The target, a PadR family transcriptional regulator from Clostridiaceae: MVSTGGQRNRQLPSKFNTTTVVKLFILHFLNQKNCYGNELIDLIEKSLNYIWRPSPGMIYPLLRDMEDNLLIEGWWEEPDKKTKRIYRITEDGKKHFEVIKNINKPLIEESMYILKYTLNTIYD

The starting design, a 66-residue minibinder: MSARSALLHRILRALAPRISPALRRAAEREVEELERRGASDEEFDFLWRVFKYFFGKDDVFRRVEQ

Here is the predicted structure of the unmutated complex.
Amino acid sequence: MVSTGGQRNRQLPSKFNTTTVVKLFILHFLNQKNCYGNELIDLIEKSLNYIWRPSPGMIYPLLRDMEDNLLIEGWWEEPDKKTKRIYRITEDGKKHFEVIKNINKPLIEESMYILKYTLNTIYD
Amino acid sequence: MSARSALLHRILRALAPRISPALRRAAEREVEELERRGASDEEFDFLWRVFKYFFGKDDVFRRVEQ
Repeated sequence: MVSTGGQRNRQLPSKFNTTTVVKLFILHFLNQKNCYGNELIDLIEKSLNYIWRPSPGMIYPLLRDMEDNLLIEGWWEEPDKKTKRIYRITEDGKKHFEVIKNINKPLIEESMYILKYTLNTIYD
Repeated sequence: MSARSALLHRILRALAPRISPALRRAAEREVEELERRGASDEEFDFLWRVFKYFFGKDDVFRRVEQ
């Protein structure tokens, strides 16, 4: 077999992407209460101690994807105007969230340790 | 081990070169928990859907499903 990735490096196991983080937070907050999309942006930013804020261009496609996969439901507060969409986690979304929390936790911990050891080794 | 459980282990084996060992082991624990409590086919099918959505490697999933 021809390998196009013969020099392909083994990525650090900690490549924890932004999309996974945002999806986790979306399910986390919707598991607590129904939220508008802009509320989720504010809640995520606050939870990250204002270090980072997901953009509307990032979060709304994710919300649409999660709706399409039946993890959440959305509806228009005023259906005729389509101005504010409110979201609710589904029962499948709650079950999915529990699995994803279990799977992601050791990956998150690994990422933290790699960064911690990098700081401690290089920067004292 | 049921056919569905075997399928889940096969997908994790196929994904192994592309995911961290910690991620693989955590996913394996989810399958093993279903096995331990004698879960229904529906529960295994749900876990398959969770993996398919989470890992997003359609080419790998398609290959295993053949």

The site is mostly helical. Target V99, I100 and I103 form a nonpolar patch, bordered by D92, K95, H96, N102 and N104. Binder helix 2 meets it with L23, A26 and E30, and helix 3 with F46, L47, V50, F51, Y53 and F54. All structures and binding changes here are computed, not measured. Each mutant is made from the working design, the best so far, and compared with it.

## Mutant 1

With S20F and E30Q, does the binder hold the target any differently?

Prediction: Yes, it holds far less well. In the working design, loop residue S20 rests against target P13, while E30 hydrogen-bonds to target N102. The edits add bulk to the loop and remove a charge, but the mutant has no reliable pose to show which matters.

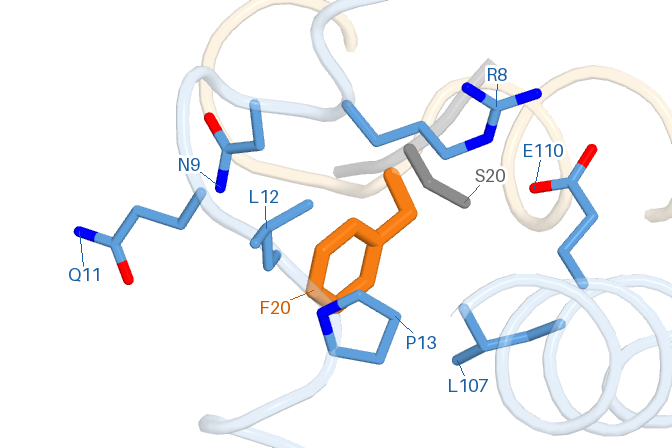
S20F near target P13, L107 and E110, with the old side chain gray, the new one orange and target residues blue. Here and below, any dashes link polar atoms that lie close in one sampled model; the text counts only contacts that most of the models share.

## Mutant 2

What is the expected outcome of S20G and L47V?

Prediction: Probably much weaker binding. Glycine removes the side chain beside target P13, and valine shortens the one against target V99. A looser loop or poorer packing could be responsible, though the new placement is uncertain.

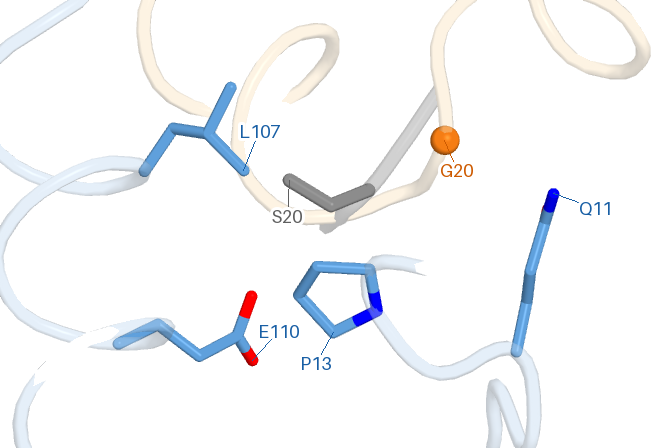
S20G near target Q11 and P13.

## Mutant 3

How does predicted affinity change with A22I, A27I, F46Y and F54Y?

Prediction: It falls sharply. Both alanines originally just graze the target, F46 lies against target D92, K95 and H96, and F54 covers target I100, I103 and N104. Every edit adds bulk, so crowding is plausible, but no dependable pose confirms it.

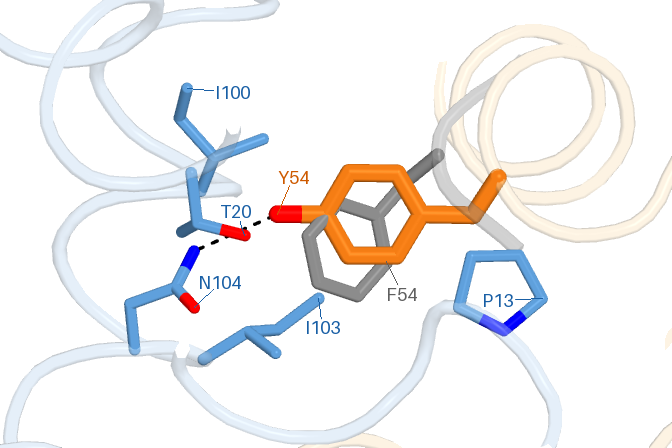
F54Y near target I100, I103 and N104.

## Mutant 4

Do S20A and V50M alter the binder's hold?

Prediction: Yes, it loses much of its hold. V50 sits among target H96, V99 and I100, where a long methionine may not fit. The loop also loses a hydroxyl, and the binder cannot be placed with confidence.

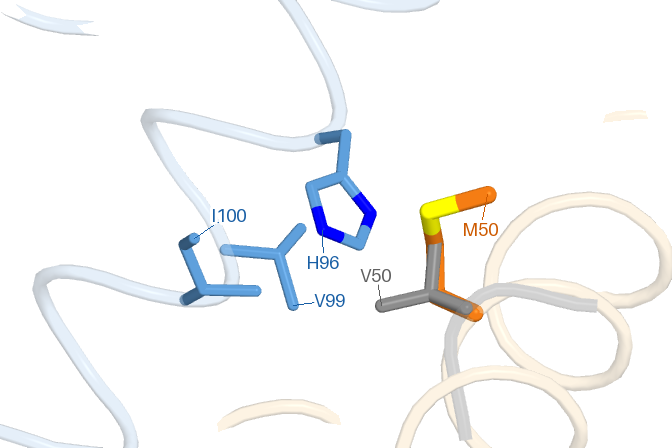
V50M among target H96, V99 and I100.

## Mutant 5

What should we expect from S20L, L23A, A27V and Y53F?

Prediction: Probably greatly diminished binding. L23A trims a side chain that touches target I103, and Y53F removes the hydroxyl that bonds to target K23 and D65. The other edits add bulk. With no settled pose, the cause stays open.

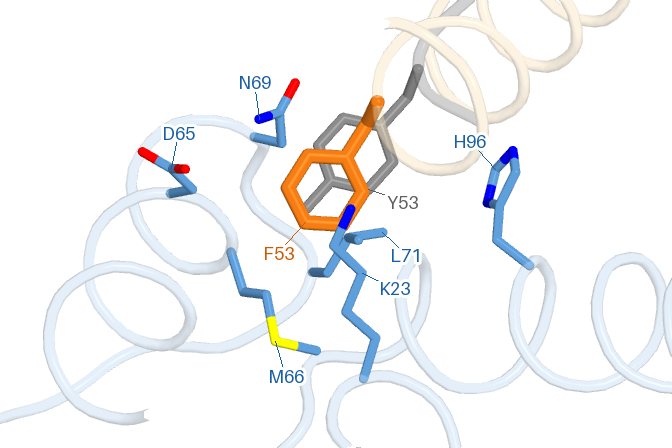
Y53F near target K23, D65, N69 and L71.

## Mutant 6

What happens to predicted affinity with L23N and E30D?

Prediction: It drops steeply. Asparagine puts a short polar group where leucine meets target I103, and aspartate keeps the charge of E30 but may not reach target N102. Both readings are tentative because the mutant's pose is unresolved.

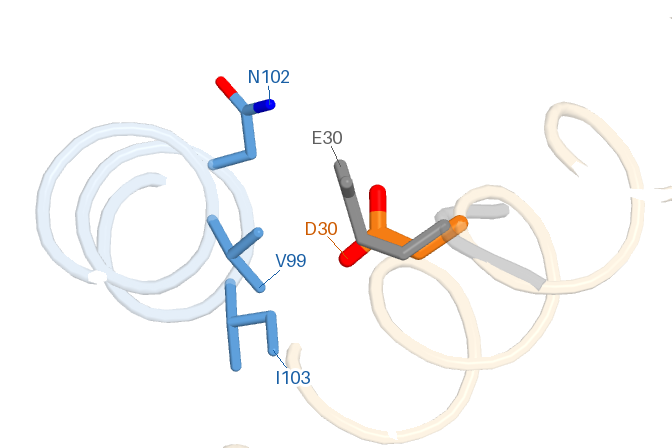
E30D laid onto the earlier design's pose, beside target V99, N102 and I103.

## Mutant 7

If we swap in L23I and F51L, does the grip change?

Prediction: Yes, it weakens. I23 keeps target I103 and adds N104 and L107, but L51 only brushes I103, which the phenyl ring packed against. Binder E30 also loses packing on target V99 and N102, and F46 on target D92. These losses seem to outweigh the gains.

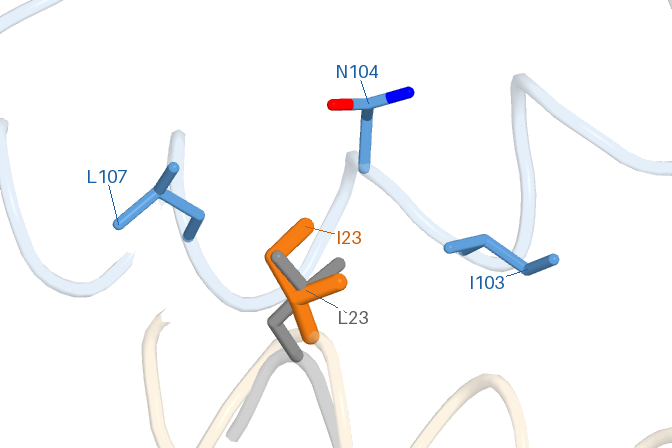
L23I beside target I103, N104 and L107.

## Mutant 8

What is the likely outcome of L23Q and F54H?

Prediction: Probably improved binding. Q23 keeps target I103 and reaches L107, while the smaller H54 keeps target I100 but gives up I103 and N104. Binder A22 and A27 now settle against target P106 and I103, respectively. These polar side chains may suit the patch's rim and let helix 2 seat better. Both edits enter the working design.

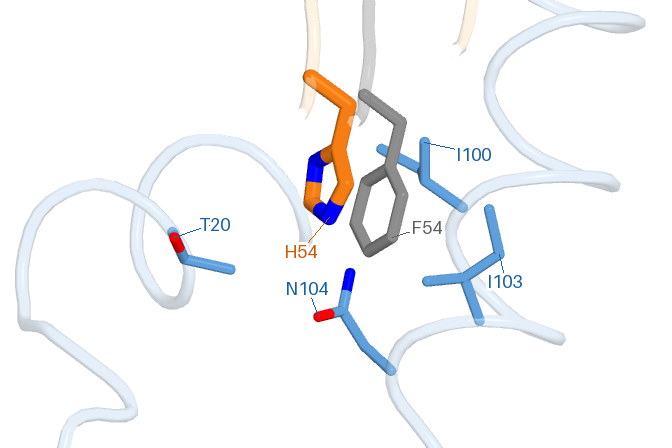
F54H near target T20, I100, I103 and N104.

## Mutant 9

How does predicted affinity respond to A16Q, A27F, V50S and H54V?

Prediction: It falls a long way. Q16 hardly reaches the target, F27 stays on target I103, S50 bonds to target H96, and V54 meets target I100 and I103. However, binder A22 leaves target P106, and Y53 loses its bond to target K23. The new contacts may come at the expense of the overall fit.

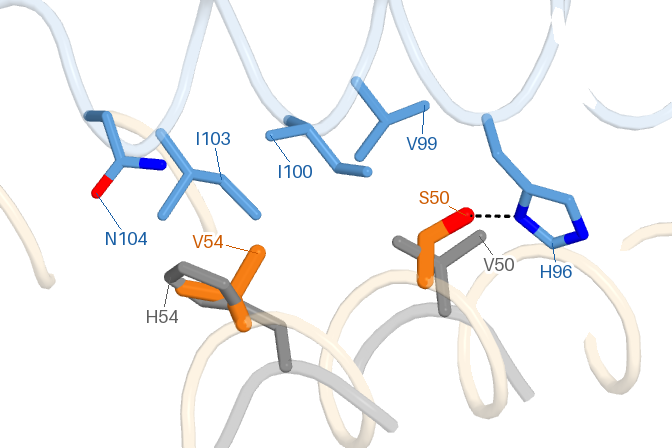
V50S and H54V beside target H96, V99, I100 and I103.

## Mutant 10

Does the binder hold on differently with L47E and V50N?

Prediction: Yes, far more weakly. L47 and V50 both cover target V99. A charge and an amide are plausibly costly to bury against that nonpolar side chain, although no trustworthy pose emerges.

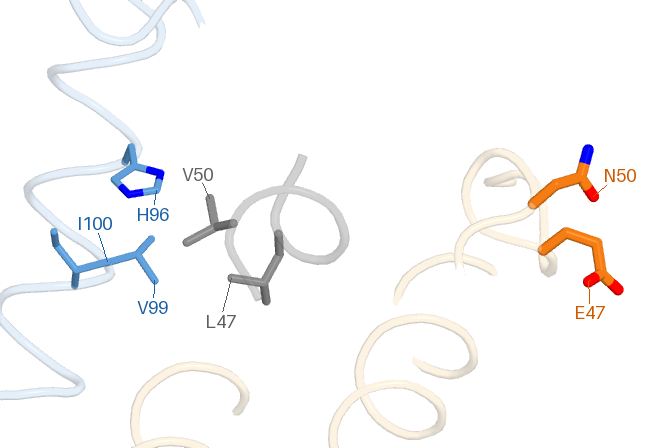
V50N and L47E laid onto the earlier design's pose, near target H96, V99 and I100.

## Mutant 11

What outcome is expected for R24K and E30K?

Prediction: Probably diminished binding. Binder position 24 has no steady contact either way. E30 packs against target V99 and N102 and bonds to the latter, whereas K30 only skims V99. Losing those contacts is the likelier explanation.

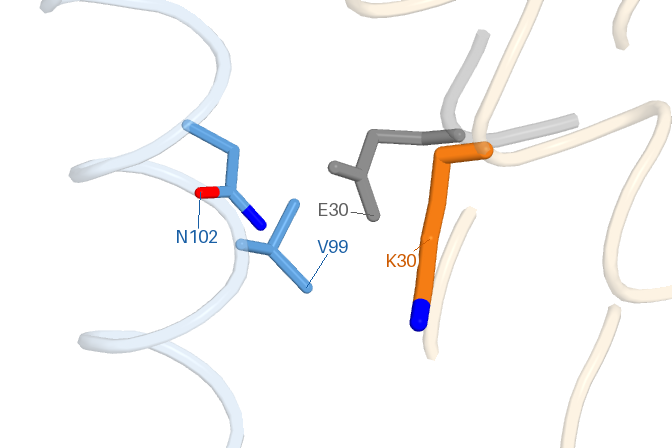
E30K beside target V99 and N102.

## Mutant 12

Where does predicted affinity go with Q23W and A27I?

Prediction: It falls markedly. Both positions keep their partners, and W23 adds target S14. Yet the binder shifts, and A22 comes off target P106. The larger side chains may displace helix 2, at a cost that new hydrogen bonds elsewhere do not repay.

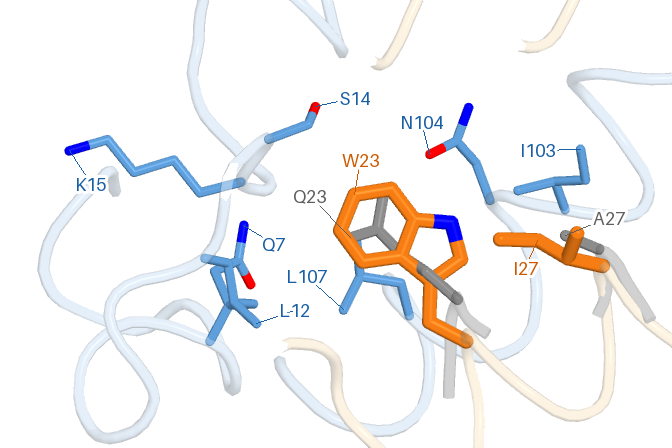
Q23W and A27I near target S14, I103 and L107.

## Mutant 13

Do V50S and Y53I change the binder's grip?

Prediction: Yes, it holds on better. S50 hydrogen-bonds to target H96 while still touching V99. I53 gives up the bonds to target K23 and D65 but stays against N69, L71 and H96. Binder R49 gains a salt bridge with target D92 and a bond to the N69 backbone, perhaps because the ring's removal makes room. V50S also appears in mutant 9, so it does not guarantee a gain. Both edits are carried forward.

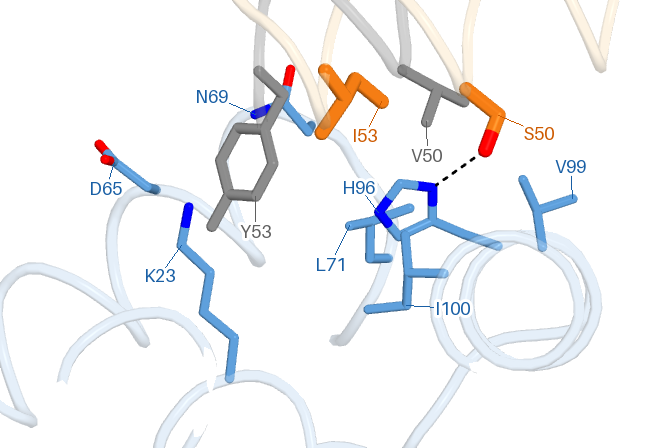
Y53I and V50S near target N69, L71, H96 and V99.

## Mutant 14

What is expected from A26S and S50I?

Prediction: Probably much poorer binding. S26 keeps target I103 but loses alanine's contact with P106. I50 touches target H96 and V99 but cannot make serine's hydrogen bond. Neighboring F46, F51 and I53 also lose packing, suggesting that helix 3 sits less snugly.

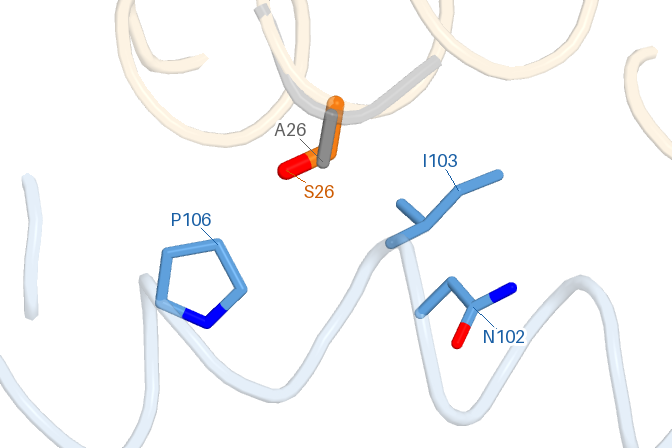
A26S beside target N102, I103 and P106.

## Mutant 15

How does predicted affinity change with R25K and F46Y?

Prediction: It drops sharply. K25 loses only a glancing contact with target E110. Y46 keeps target K95 but loses D92 and H96, so the added hydroxyl may keep the ring from seating.

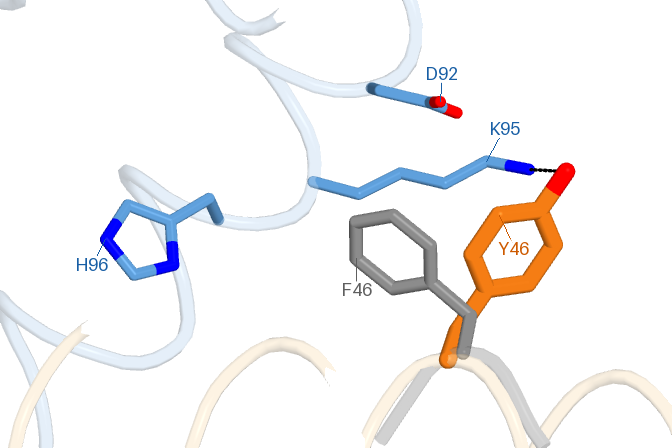
F46Y beside target D92, K95 and H96.

## Mutant 16

With A22K and R49D, is the hold any different?

Prediction: Yes, it is much weaker. K22 retains target P106 and adds E110. D49, however, loses arginine's links to target N69 and D92. Placing an acid near target D92 probably turns attraction into repulsion.

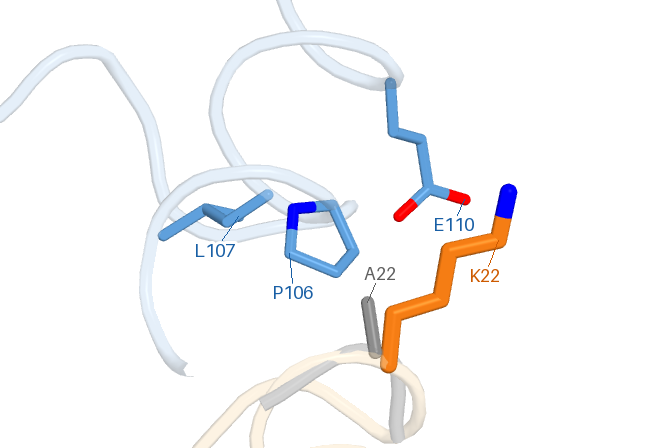
A22K near target P106, L107 and E110.

## Mutant 17

What is the expected outcome of S20A, A22S, R24V and K52R?

Prediction: Probably stronger binding. S22 stays on target P106 and adds a hydrogen bond to E110, while binder Q23 and H54 both gain bonds to target N104. A20 remains marginal, and positions 24 and 52 still make no steady contact. The new bonds plausibly explain the gain, though no edit is isolated. All four join the working design.

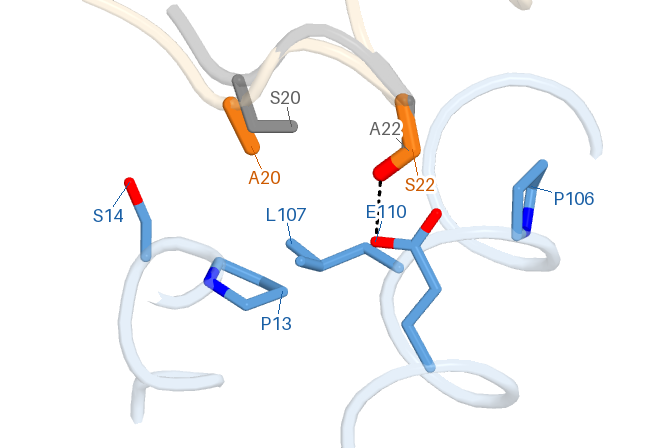
A22S and S20A near target S14, P106, L107 and E110.

## Mutant 18

What happens to predicted affinity with F46Q and L47V?

Prediction: It falls steeply. Q46 keeps only target K95, losing the ring's contacts with D92 and H96, and the shorter V47 scarcely reaches target V99. Reduced nonpolar coverage is the likely cost.

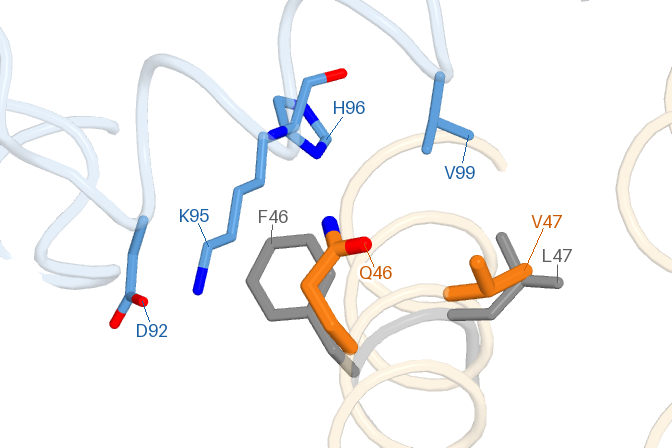
F46Q and L47V beside target D92, K95, H96 and V99.

## What the target favors

The best design is mutant 17, predicted to bind far better than the start: MSARSALLHRILRALAPRIAPSQVRAAEREVEELERRGASDEEFDFLWRSFRIHFGKDDVFRRVEQ

It carries S20A, A22S, L23Q, R24V, V50S, K52R, Y53I and F54H, and its interface is modelled with confidence.

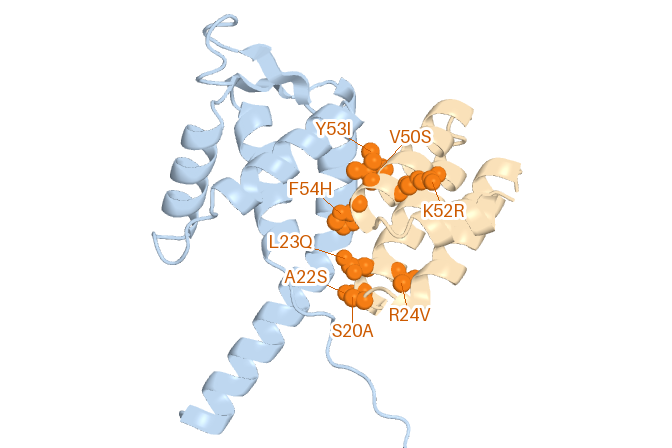
The final complex, with the target pale blue, the binder pale orange and side chains that differ from the start as orange spheres.

The predictions favor a nonpolar center with polar partners around it, though each position's role is inferred from combined edits. At the center, small A26 and A27 and larger L47, F51 and F55 cover target V99, I103 and P106. Binder F46 lays a plain phenyl ring against target D92, K95 and H96, and aliphatic I53 meets target N69 and L71.

Around these, the favored design uses small hydroxyls at S22 and S50 for target E110 and H96, and hydrogen-bonding Q23 and H54 for target N104. It also keeps the long acid E30 for target N102 and positive R49 for target D92.

The predictions disfavor mutants that add bulk at binder position 27, put tryptophan at 23, shorten 47 or 51, replace F46 with tyrosine or glutamine, or reverse the charge at 30 or 49. Extra contacts alone do not ensure a predicted gain, since they can accompany losses elsewhere along the helices.